Antibody mutations against a universal stress protein from Methanobacteriales

The target is a universal stress protein from Methanobacteriales, and the binder is an antibody Fv made of one heavy-chain and one light-chain variable domain. Every structure and every binding outcome described here was computed; none was measured in a laboratory.

Target sequence: MILYKKILLPTDGSEYSEKAGEYAIWIADKSLSQIIVLNVVDTSYLRSLPQRDLELSLENEFQEEGNAAVQKFSQTLEKSQCEGKCSIPMVSMIKKGKPAQEIVKTIEEEGIDLVVIGASGKHGFNRLYPGSVTESVVRLASCPVLVVK

Starting design: VH: DVQLQESGPSLVKPSQTLSLTCSVTGDSVTSRLWSWIRKFPGNRLEYMGYVAPSGNTYYNPSLKSRISITRDTSKNQYYLDLNSVTTEDTATYYCANALMKYWGQGTLVTVSA VL: DIVLTQSPATLSVTPGNSVSLSCRASQSVSNNLHWYQQKSHESPRLLIKYATTLVSGIPSRFSGSGSGTDFTLSINSVETEDFGMYFCQQFSSFPLTFGGGTKLEIK

Computed backbone of the complex, before any changes:
Amino acid sequence: MILYKKILLPTDGSEYSEKAGEYAIWIADKSLSQIIVLNVVDTSYLRSLPQRDLELSLENEFQEEGNAAVQKFSQTLEKSQCEGKCSIPMVSMIKKGKPAQEIVKTIEEEGIDLVVIGASGKHGFNRLYPGSVTESVVRLASCPVLVVK
Amino acid sequence: DVQLQESGPSLVKPSQTLSLTCSVTGDSVTSRLWSWIRKFPGNRLEYMGYVAPSGNTYYNPSLKSRISITRDTSKNQYYLDLNSVTTEDTATYYCANALMKYWGQGTLVTVSA
Amino acid sequence: DIVLTQSPATLSVTPGNSVSLSCRASQSVSNNLHWYQQKSHESPRLLIKYATTLVSGIPSRFSGSGSGTDFTLSINSVETEDFGMYFCQQFSSFPLTFGGGTKLEIK
């Protein structure tokens, strides 16, 4: 029987990532795992901006969005813990950088043994093609990846 | 939540200064970068400029130094002044934050004799 | 200035069908492109950031694709609340610029 100790849940607050969060909670309950919920503030576009004032302000606003995304999952977990899943440990992390790179780096740094990540469709309803971050994580991760459609 | 509300005159005569106020609630006017955007008849949007938390400003070169963006921390407001207006400045004016996620409802300003 | 050209100017669709809206930039903006919706008598609403990232609270029927100069906003199974104007906006270079818009209307 395979038991996961640490599950990584990348989140951006979208319905894709929230659905992935539900699966992460179910697996963690069965495996008695810790969940690490991660938002990555994508800083790659900031390097092309001509104005430092705008760069700093956009970075701060994206940090606020990242905090909101991890808090959204925290509320989902809290609700589940009150329904008989009350012992799942959770850690929230906000990192800055390229999303796929920071996710893969976190796998190594935190000893992640399962990534649960949402998919996004190229044309909306068609969920056969994961988004570019999810595709990169699947290719580069050193542990199993569960892609939730 | 951050909320923005534009206020000011709806009619301005050519050659006068158009002065608008954006009232900010849910955050300090000094904590964020705040922008002015306008929408012309025919649905063309123009980014006008910003004031940053530092107090630094940026103005779109298309406005040829006619524009000034200022703020008042005691009233939690920031302002648009556009000098020497013409009928071509008739537009709906919006205030917004840097990401342009929070927008005011817009105020139509008509420039006419 | 970077010019964003949106096409078509008007798109008529029956609710339930899917649509794609185009935005083309006069020079590369990498992924620094946003999509906005504006309904009559409302302020613009941010839908997609960084060309592809769905903003929290926006329905999953919206998606964005593209990079560089060619971008697409897709709406899967259009709903009646989706009718209105759609604008793309770049923030790769100052001044920040918007596309001319696409009007999505009921057929």
């Amino acid at each position: 029987m395979i038991l996961y100790k640490k599950i990584l849940l990348p989140t951006d607050g979208s319905e894709y990532s929230e659905k992935a969060g539900e699966y992460a909670i179910w697996i963690a309950d069965k495996s008695l795992s810790q969940i690490i919920v991660l938002n990555v503030v994508d800083t790659s576009y900031l390097r092309s901006l001509p104005q430092r004032d705008l760069e700093l302000s956009l970075e701060n606003e994206f940090q606020e969005e990242g905090n909101a995304a991890v808090q959204k999952f925290s509320q989902t977990l809290e609700k589940s813990q009150c329904e008989g899943k009350c012992s799942i440990p959770m850690v929230s992390m906000i990192k800055k950088g390229k999303p796929a790179q920071e996710i893969v780096k976190t796998i190594e740094e935190e000893g992640i043994d399962l990534v649960v990540i949402g998919a996004s469709g190229k044309h909306g309803f068609n969920r056969l093609y994961p988004g570019s971050v999810t595709e990169s994580v699947v290719r580069l991760a050193s542990c199993p990846v569960l892609v939730v459609k | 939540d951050v909320q923005l509300q534009e206020s000011g005159p709806s009619l301005v005569k050519p050659s006068q200064t158009l002065s608008l106020t954006c009232s900010v609630t849910g955050d300090s006017v000094t904590s964020r970068l705040w922008s002015w955007i306008r929408k012309f008849p025919g649905n063309r949007l123009e980014y006008m400029g910003y004031v940053a938390p530092s107090g630094n400003t940026y103005y779109n070169p298309s406005l040829k130094s006619r524009i000034s963006i200022t703020r008042d921390t005691s009233k939690n407001q920031y302002y648009l002044d556009l000098n020497s207006v013409t009928t071509e400045d008739t537009a709906t004016y919006y205030c917004a934050n840097a990401l342009m996620k929070y927008w005011g409802q817009g105020t139509l300003v008509t420039v006419s004799a | 200035d970077i010019v964003l050209t949106q096409s078509p100017a008007t798109l008529s669709v029956t609710p339930g069908n899917s649509v794609s809206l185009s935005c083309r930039a006069s020079q590369s903006v990498s992924n620094n492109l946003h999509w906005y919706q504006q309904k009559s008598h409302e302020s613009p609403r941010l839908l997609i950031k960084y060309a592809t990232t769905l903003v929290s609270g926006i329905p999953s029927r919206f998606s964005g694709s593209g990079s560089g100069t060619d971008f697409t906003l897709s709406i899967n199974s259009v709903e009646t609340e989706d009718f209105g104007m759609y604008f793309c906006q770049q923030f790769s270079s100052f001044p920040l610029t918007f596309g001319g818009g696409t009007k999505l209307e009921i057929k």

Residues are numbered sequentially along each chain as shown, not by an antibody numbering scheme. In the starting model, the antibody sat over a target surface of helices and neighboring loops. Heavy-chain Leu33 and Tyr50 lay against the target's Asp53, and Leu33 also reached Leu54 and Ser57. In the third heavy-chain loop, Ala98 and Leu99 met the target's Leu58, while Asn97 hydrogen-bonded to Glu61. Light-chain Tyr50, Phe91 and Phe94 covered target residues including Tyr45, Phe62, Leu49 and Pro50. Around this greasy middle, heavy-chain Arg32 paired with the target's Glu64, and heavy-chain Lys101 and light-chain Lys49 paired with Glu65.

At each step, one or two mutations were made to the best design so far, and the result was compared with that design.

Step 1. Two heavy-chain mutations were made together: tyrosine in place of Leu33, in the first binding loop, and arginine in place of Tyr58, in the second. Leu33 had rested on the target's Asp53, Leu54 and Ser57, whereas Tyr58 only grazed Gln51. The pair was expected to be a far weaker binder, so neither mutation was kept. The model was too uncertain to show new contacts. Tyrosine's extra bulk may not have suited the space leucine filled, but the pair cannot say which mutation did the harm.

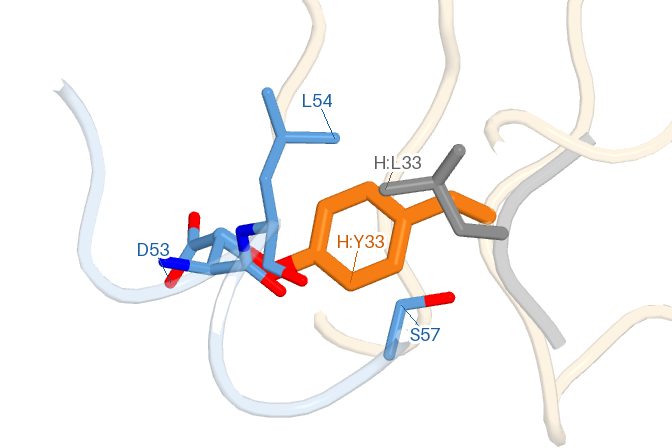
Tyrosine in place of heavy-chain Leu33, with the old side chain in gray, the new one in orange and the target's Asp53, Leu54 and Ser57 in blue. These views use one predicted model apiece and draw its polar contacts as dashes; the text counts only contacts that most of the models share.

Step 2. Tyrosine replaced light-chain Asn31, in the first light-chain loop, where the asparagine had only skimmed the target's Tyr45. The variant scored level with the best design so far, which stayed unchanged. The new tyrosine did lie against Tyr45, and heavy-chain Arg32 picked up a salt bridge with the target's Glu61. More contact brought no predicted gain, perhaps because this spot is at the margin of the interface.

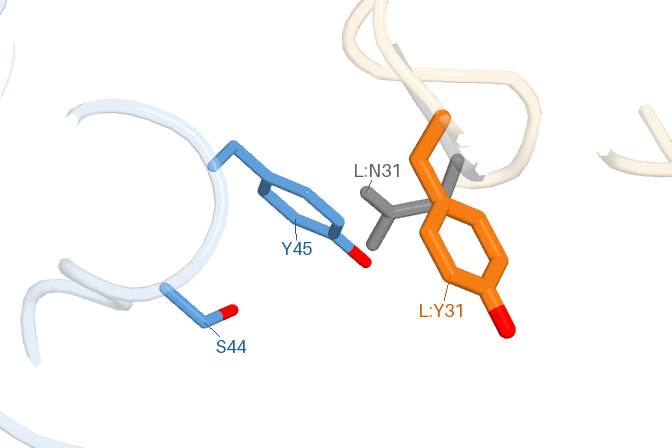
Tyrosine in place of light-chain Asn31, near the target's Ser44 and Tyr45.

Step 3. Lysine replaced heavy-chain Leu33, and tyrosine replaced light-chain Phe94, in the third light-chain loop. Leu33 had its contacts with the target's Asp53, Leu54 and Ser57; Phe94 covered Pro50, Gln51 and Leu54. Together the mutations scored far below the best design so far and were dropped. Again the model gave no dependable contacts. Both changes put a more polar group where a greasy one had been, a plausible cause, though their shares cannot be separated.

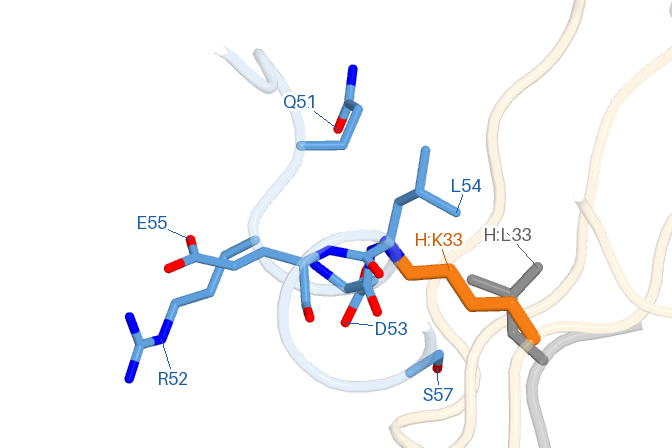
Lysine in place of heavy-chain Leu33, laid onto the earlier design's pose, with the target's Gln51, Arg52, Asp53, Leu54, Glu55 and Ser57.

Step 4. Leucine replaced heavy-chain Ala98, in the third heavy-chain loop. The alanine had touched the target's Leu58, and its backbone had hydrogen-bonded to Glu61. This variant was expected to be a weaker binder, and alanine was retained. The leucine reached both Leu54 and Leu58, but the backbone hydrogen bond was gone, as were contacts from heavy-chain Leu33 and Tyr50 to the target's Asp53 and from light-chain Phe91 to Leu49. The larger side chain may have cost more in its surroundings than it gained directly.

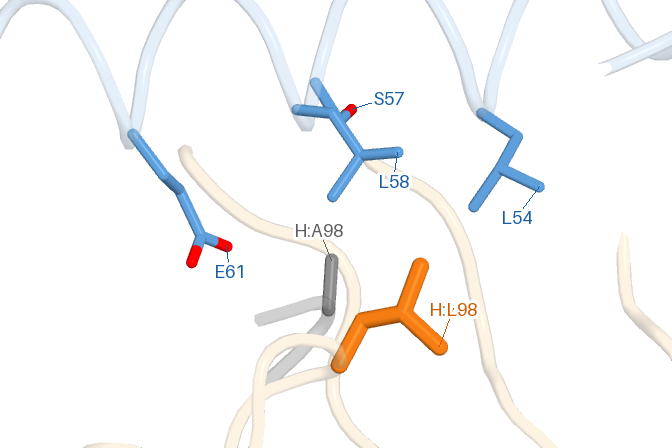
Leucine in place of heavy-chain Ala98 in the starting design, near the target's Leu54, Ser57, Leu58 and Glu61.

Step 5. Glycine replaced heavy-chain Ser54, in the second heavy-chain loop, where the serine had made only slight contact with the target's Asp53. No real difference in predicted binding followed, and serine stayed. Glycine, which has no side chain, made no lasting contact. Elsewhere, heavy-chain Arg32 bridged to the target's Glu61 and light-chain Leu54 met Lys122. A contact as light as the serine's probably had little to lose.

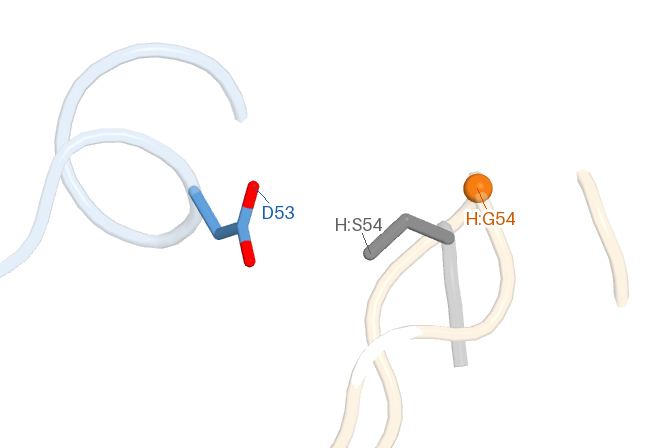
Glycine in place of heavy-chain Ser54, near the target's Asp53.

Step 6. Leucine replaced light-chain Thr53, in the second light-chain loop. The threonine had no lasting contact with the target. The variant scored above the best design so far and took its place, so Leu53 was carried forward. The leucine settled against the target's Tyr45 and His123, although light-chain Phe94 gave up its contact with Leu54. A likely reason is that a larger, greasier side chain made use of a surface the threonine had left uncovered.

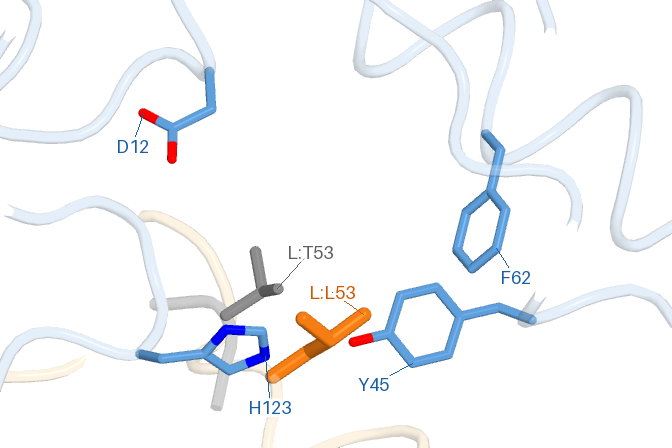
Leucine in place of light-chain Thr53, near the target's Asp12, Tyr45, Phe62 and His123.

Step 7. Lysine replaced heavy-chain Ala52, in the second heavy-chain loop, and tyrosine replaced light-chain Lys49, a framework residue. Ala52 had touched the target's Asp53. Lys49 had lain on Phe62 and paired with Glu65, with the like charge of Lys122 nearby. The double variant was expected to bind less well and was set aside. Lys52 gained a salt bridge with Asp53, and Tyr49 kept Phe62 and hydrogen-bonded to Lys122, but the light-chain pairing with Glu65 was lost. That loss may have mattered, even though heavy-chain Lys101 now paired with Glu65; the two mutations were not tested apart.

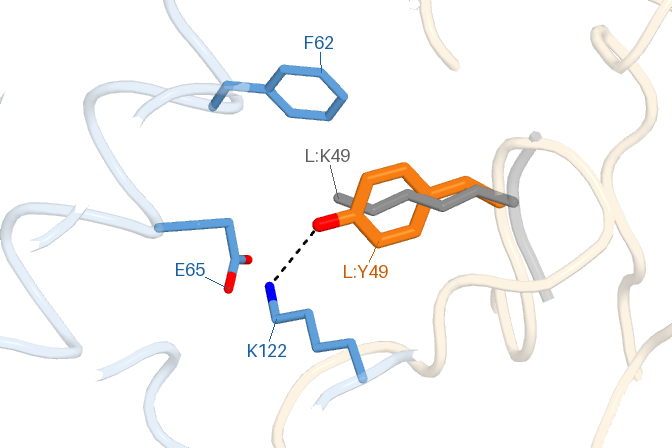
Tyrosine in place of light-chain Lys49, near the target's Phe62, Glu65 and Lys122.

Step 8. Asparagine replaced light-chain Ser92, in the third light-chain loop, where the serine had just met the edge of the target's Pro50. Predicted binding was essentially unchanged, and serine was kept. The asparagine made similarly light contact with Ser48 and Pro50. Exchanging one small polar side chain for another probably altered too little to matter.

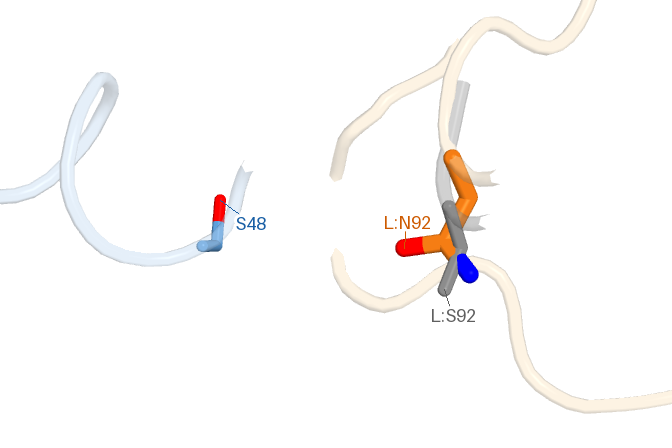
Asparagine in place of light-chain Ser92, near the target's Ser48.

Step 9. Arginine replaced heavy-chain Leu99, in the third heavy-chain loop, and leucine replaced light-chain Asn32, in the first light-chain loop. Leu99 had rested on the target's Leu58; Asn32 had made faint contact with Ser48 and Leu49. The pair scored below the best design so far, which was left as it was. Yet Arg99 touched Leu58 and Glu61 and formed a salt bridge with Glu61, while Leu32 sat more firmly on Ser48 and Leu49. The contacts do not explain the drop, and the pair does not show which mutation caused it.

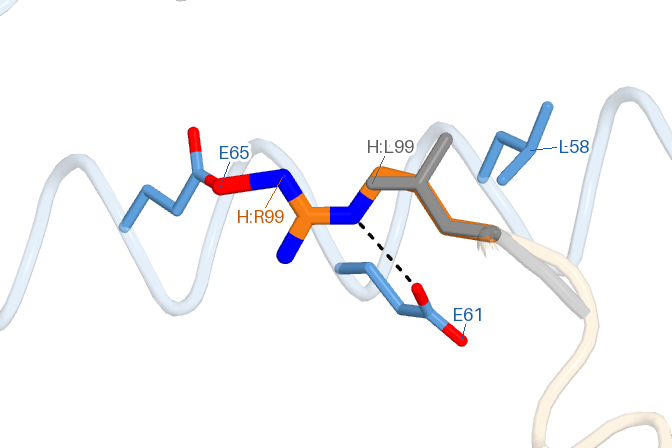
Arginine in place of heavy-chain Leu99, near the target's Leu58, Glu61 and Glu65.

Step 10. Isoleucine replaced heavy-chain Val29, in the first heavy-chain loop but away from the target. The two versions were predicted to bind about equally, and valine remained. Neither side chain made steady contact with the target. A small change between two greasy residues, out of reach of the partner, gave little reason to expect a shift.

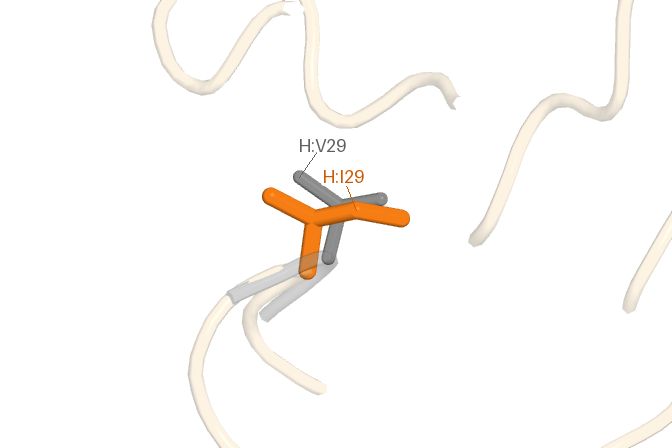
Isoleucine in place of heavy-chain Val29, with no target residue close enough to be drawn.

Step 11. Leucine was again put in place of heavy-chain Ala98, this time with light-chain Leu53 present. The alanine now made only light contact with the target's Leu54, Ser57 and Leu58. This time the mutation came out even in predicted binding, and alanine stayed. The leucine leaned on Leu54, joined there by heavy-chain Tyr50, while heavy-chain Ser54 and Asn56 hydrogen-bonded to Asp53. Tyr50 lost its own contact with Asp53, and light-chain Lys49 left Phe62. These gains and losses may have roughly cancelled.

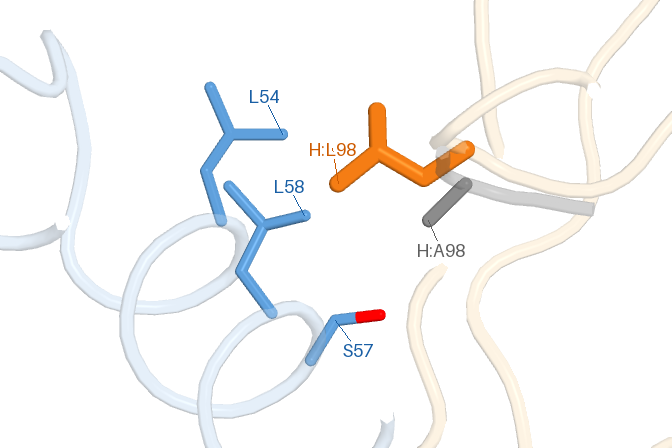
Leucine in place of heavy-chain Ala98 with light-chain Leu53 present, near the target's Leu54, Ser57 and Leu58.

Step 12. Tyrosine replaced heavy-chain Leu33 on its own. As before, the leucine lay against the target's Asp53, Leu54 and Ser57. The variant was expected to be a far weaker binder, and leucine was kept. No trustworthy arrangement emerged from which to read the tyrosine's contacts. With no second mutation to share the blame, the result suggests that this position does not accept tyrosine's larger, more polar side chain.

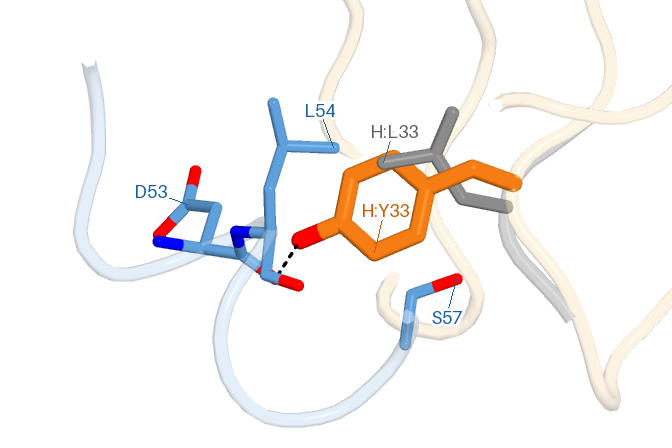
Tyrosine alone in place of heavy-chain Leu33, near the target's Asp53, Leu54 and Ser57.

Step 13. Lysine replaced heavy-chain Arg32, in the first heavy-chain loop, where the arginine formed a salt bridge with the target's Glu64. The variant neither gained nor lost appreciably in predicted binding, and arginine stayed. Lysine made the same salt bridge. The shared positive charge is a simple explanation for the tie.

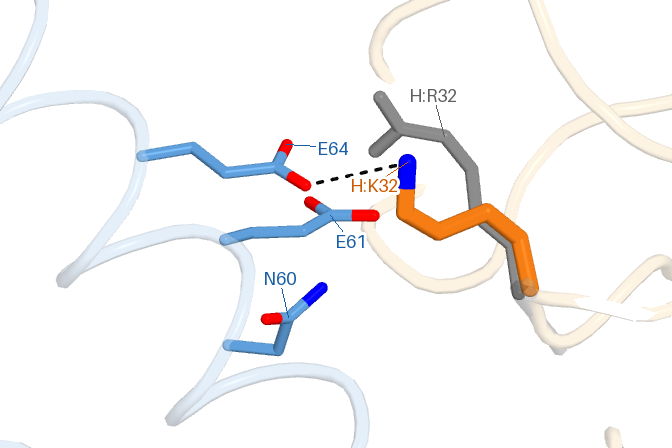
Lysine in place of heavy-chain Arg32, near the target's Asn60, Glu61 and Glu64.

Step 14. Two light-chain mutations were combined: phenylalanine in place of Tyr50, in the second loop, and isoleucine in place of Leu96, in the third. Tyr50 had rested on the target's Tyr45 and Phe62; Leu96 had no steady target contact. Together they scored above the best design so far, and both were carried forward. Phe50 kept the same two neighbors, and Ile96 still stood clear of the target. Heavy-chain Asn56 now hydrogen-bonded to Asp53, and light-chain Asn32 to the backbone of Ser48, while light-chain Phe91 lost Leu58. Losing the tyrosine's polar hydroxyl may have helped in greasy surroundings, but this step alone cannot apportion the credit.

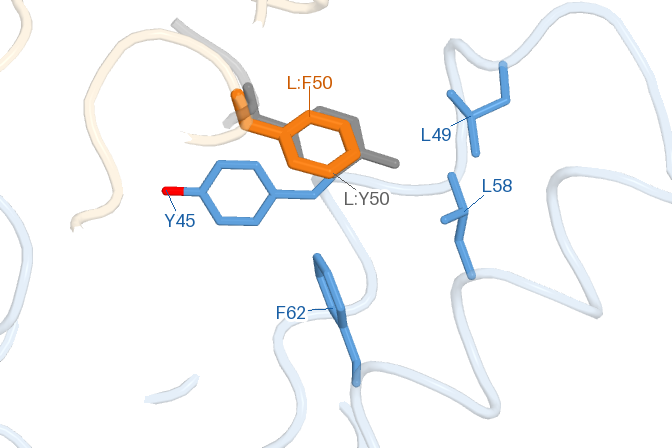
Phenylalanine in place of light-chain Tyr50, near the target's Tyr45, Leu49, Leu58 and Phe62.

Step 15. Glutamate replaced heavy-chain Arg32, reversing the charge of a residue paired with the target's Glu64. Predicted binding again held level, and arginine was retained. The salt bridge vanished, and glutamate hydrogen-bonded to Ser57 instead. Light-chain Phe50 also reached Leu58, but heavy-chain Asn97 lost its hydrogen bond to Glu61. Since lysine had also tied with arginine, the charge here seems to carry little weight.

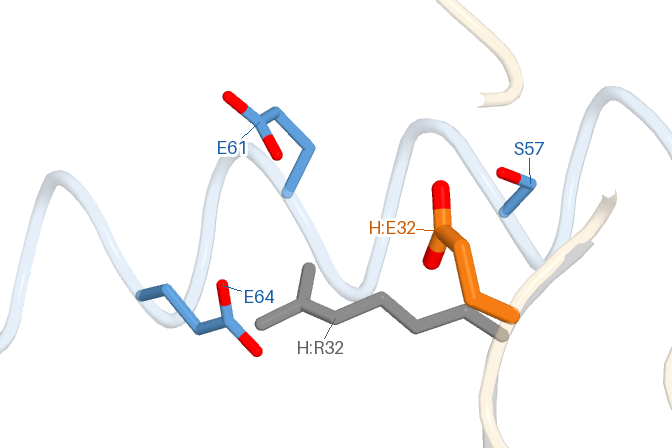
Glutamate in place of heavy-chain Arg32, near the target's Ser57, Glu61 and Glu64.

Step 16. Leucine was put in place of heavy-chain Ala98 once more, now with light-chain Leu53, Phe50 and Ile96 all present. The alanine made only faint contact with the target's Leu54, Ser57, Leu58 and Glu61. Here the variant was expected to be a stronger binder and became the best design so far, carrying Leu98 forward. The leucine covered Leu54 and Leu58; heavy-chain Tyr50 also met Leu54, and light-chain Phe50 met Leu58. Contacts from heavy-chain Leu33 and Tyr50 to Asp53 were lost, as was light-chain Asn32's hydrogen bond. The same mutation had earlier scored below, then level, so its value appears to depend on its neighbors, perhaps because greasy surfaces now met around it.

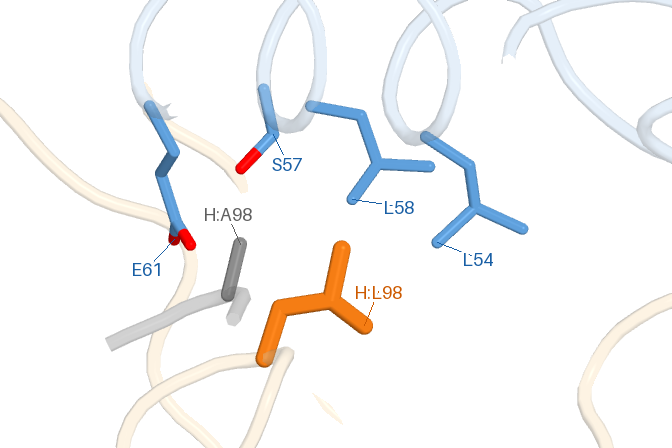
Leucine in place of heavy-chain Ala98 with light-chain Leu53, Phe50 and Ile96 present, near the target's Leu54, Ser57, Leu58 and Glu61.

Step 17. Tyrosine replaced light-chain Phe50, restoring the original residue while Ile96 stayed. The phenylalanine had touched the target's Tyr45, Leu58 and Phe62. The variant scored below the best design so far, and phenylalanine was kept. Tyrosine hydrogen-bonded to the backbone of Tyr45 and still met Tyr45 and Phe62, but lost Leu58. The extra hydrogen bond apparently did not repay the lost greasy contact. This supports a real share for Phe50 in the earlier gain, while Ile96 remains untested alone.

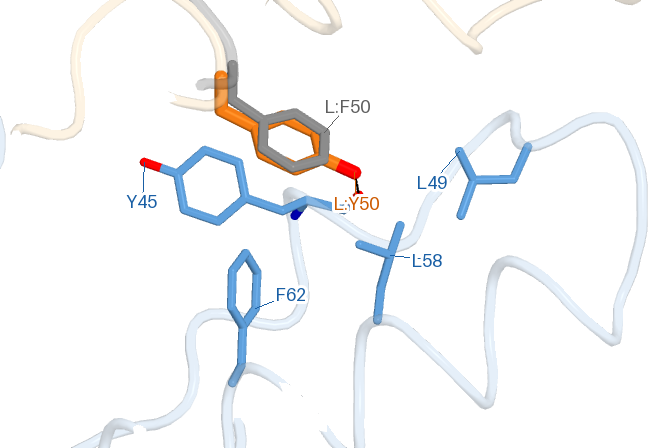
Tyrosine in place of light-chain Phe50, near the target's Tyr45, Leu49, Leu58 and Phe62.

The overall best was therefore the design from step 16, with heavy-chain Leu98 and light-chain Phe50, Leu53 and Ile96. It was predicted to bind far better than the starting design, though its modelled interface deserves only moderate confidence.

Final design: VH: DVQLQESGPSLVKPSQTLSLTCSVTGDSVTSRLWSWIRKFPGNRLEYMGYVAPSGNTYYNPSLKSRISITRDTSKNQYYLDLNSVTTEDTATYYCANLLMKYWGQGTLVTVSA VL: DIVLTQSPATLSVTPGNSVSLSCRASQSVSNNLHWYQQKSHESPRLLIKFATLLVSGIPSRFSGSGSGTDFTLSINSVETEDFGMYFCQQFSSFPITFGGGTKLEIK

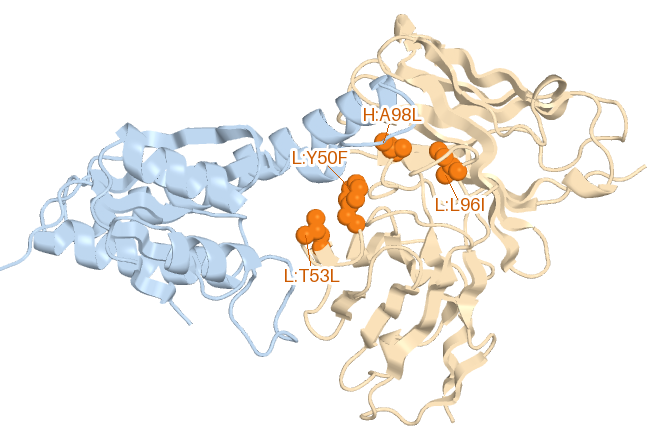
The whole final complex, with the target in pale blue, the binder in pale orange and the side chains that differ from the start as orange spheres.

What this target wants from a binder, according to the predictions, is a well-filled greasy center. Heavy-chain position 33 favors leucine: tyrosine alone was sharply unfavorable, and lysine fared as badly, though only alongside another mutation. Light-chain position 50 favors phenylalanine over tyrosine, and position 53 favors leucine over threonine, both against the surface around the target's Tyr45. Heavy-chain position 98 favors leucine only once the light-chain side is suitably built, so a mutation that fails early can merit another try.

Polar and charged changes need more caution. Arginine at heavy-chain 99, tyrosine at light-chain 94, and the changes at heavy-chain 52 and light-chain 49 all appeared in pairs that scored lower, so each is suspect rather than condemned. Heavy-chain position 32 tolerated arginine, lysine and glutamate alike, and light-chain positions 31 and 92 and heavy-chain positions 29 and 54 were similarly forgiving. The predictions favor spending effort on greasy contacts with the target's Tyr45, Leu54, Leu58 and Phe62, and not assuming that an added salt bridge or hydrogen bond will improve binding.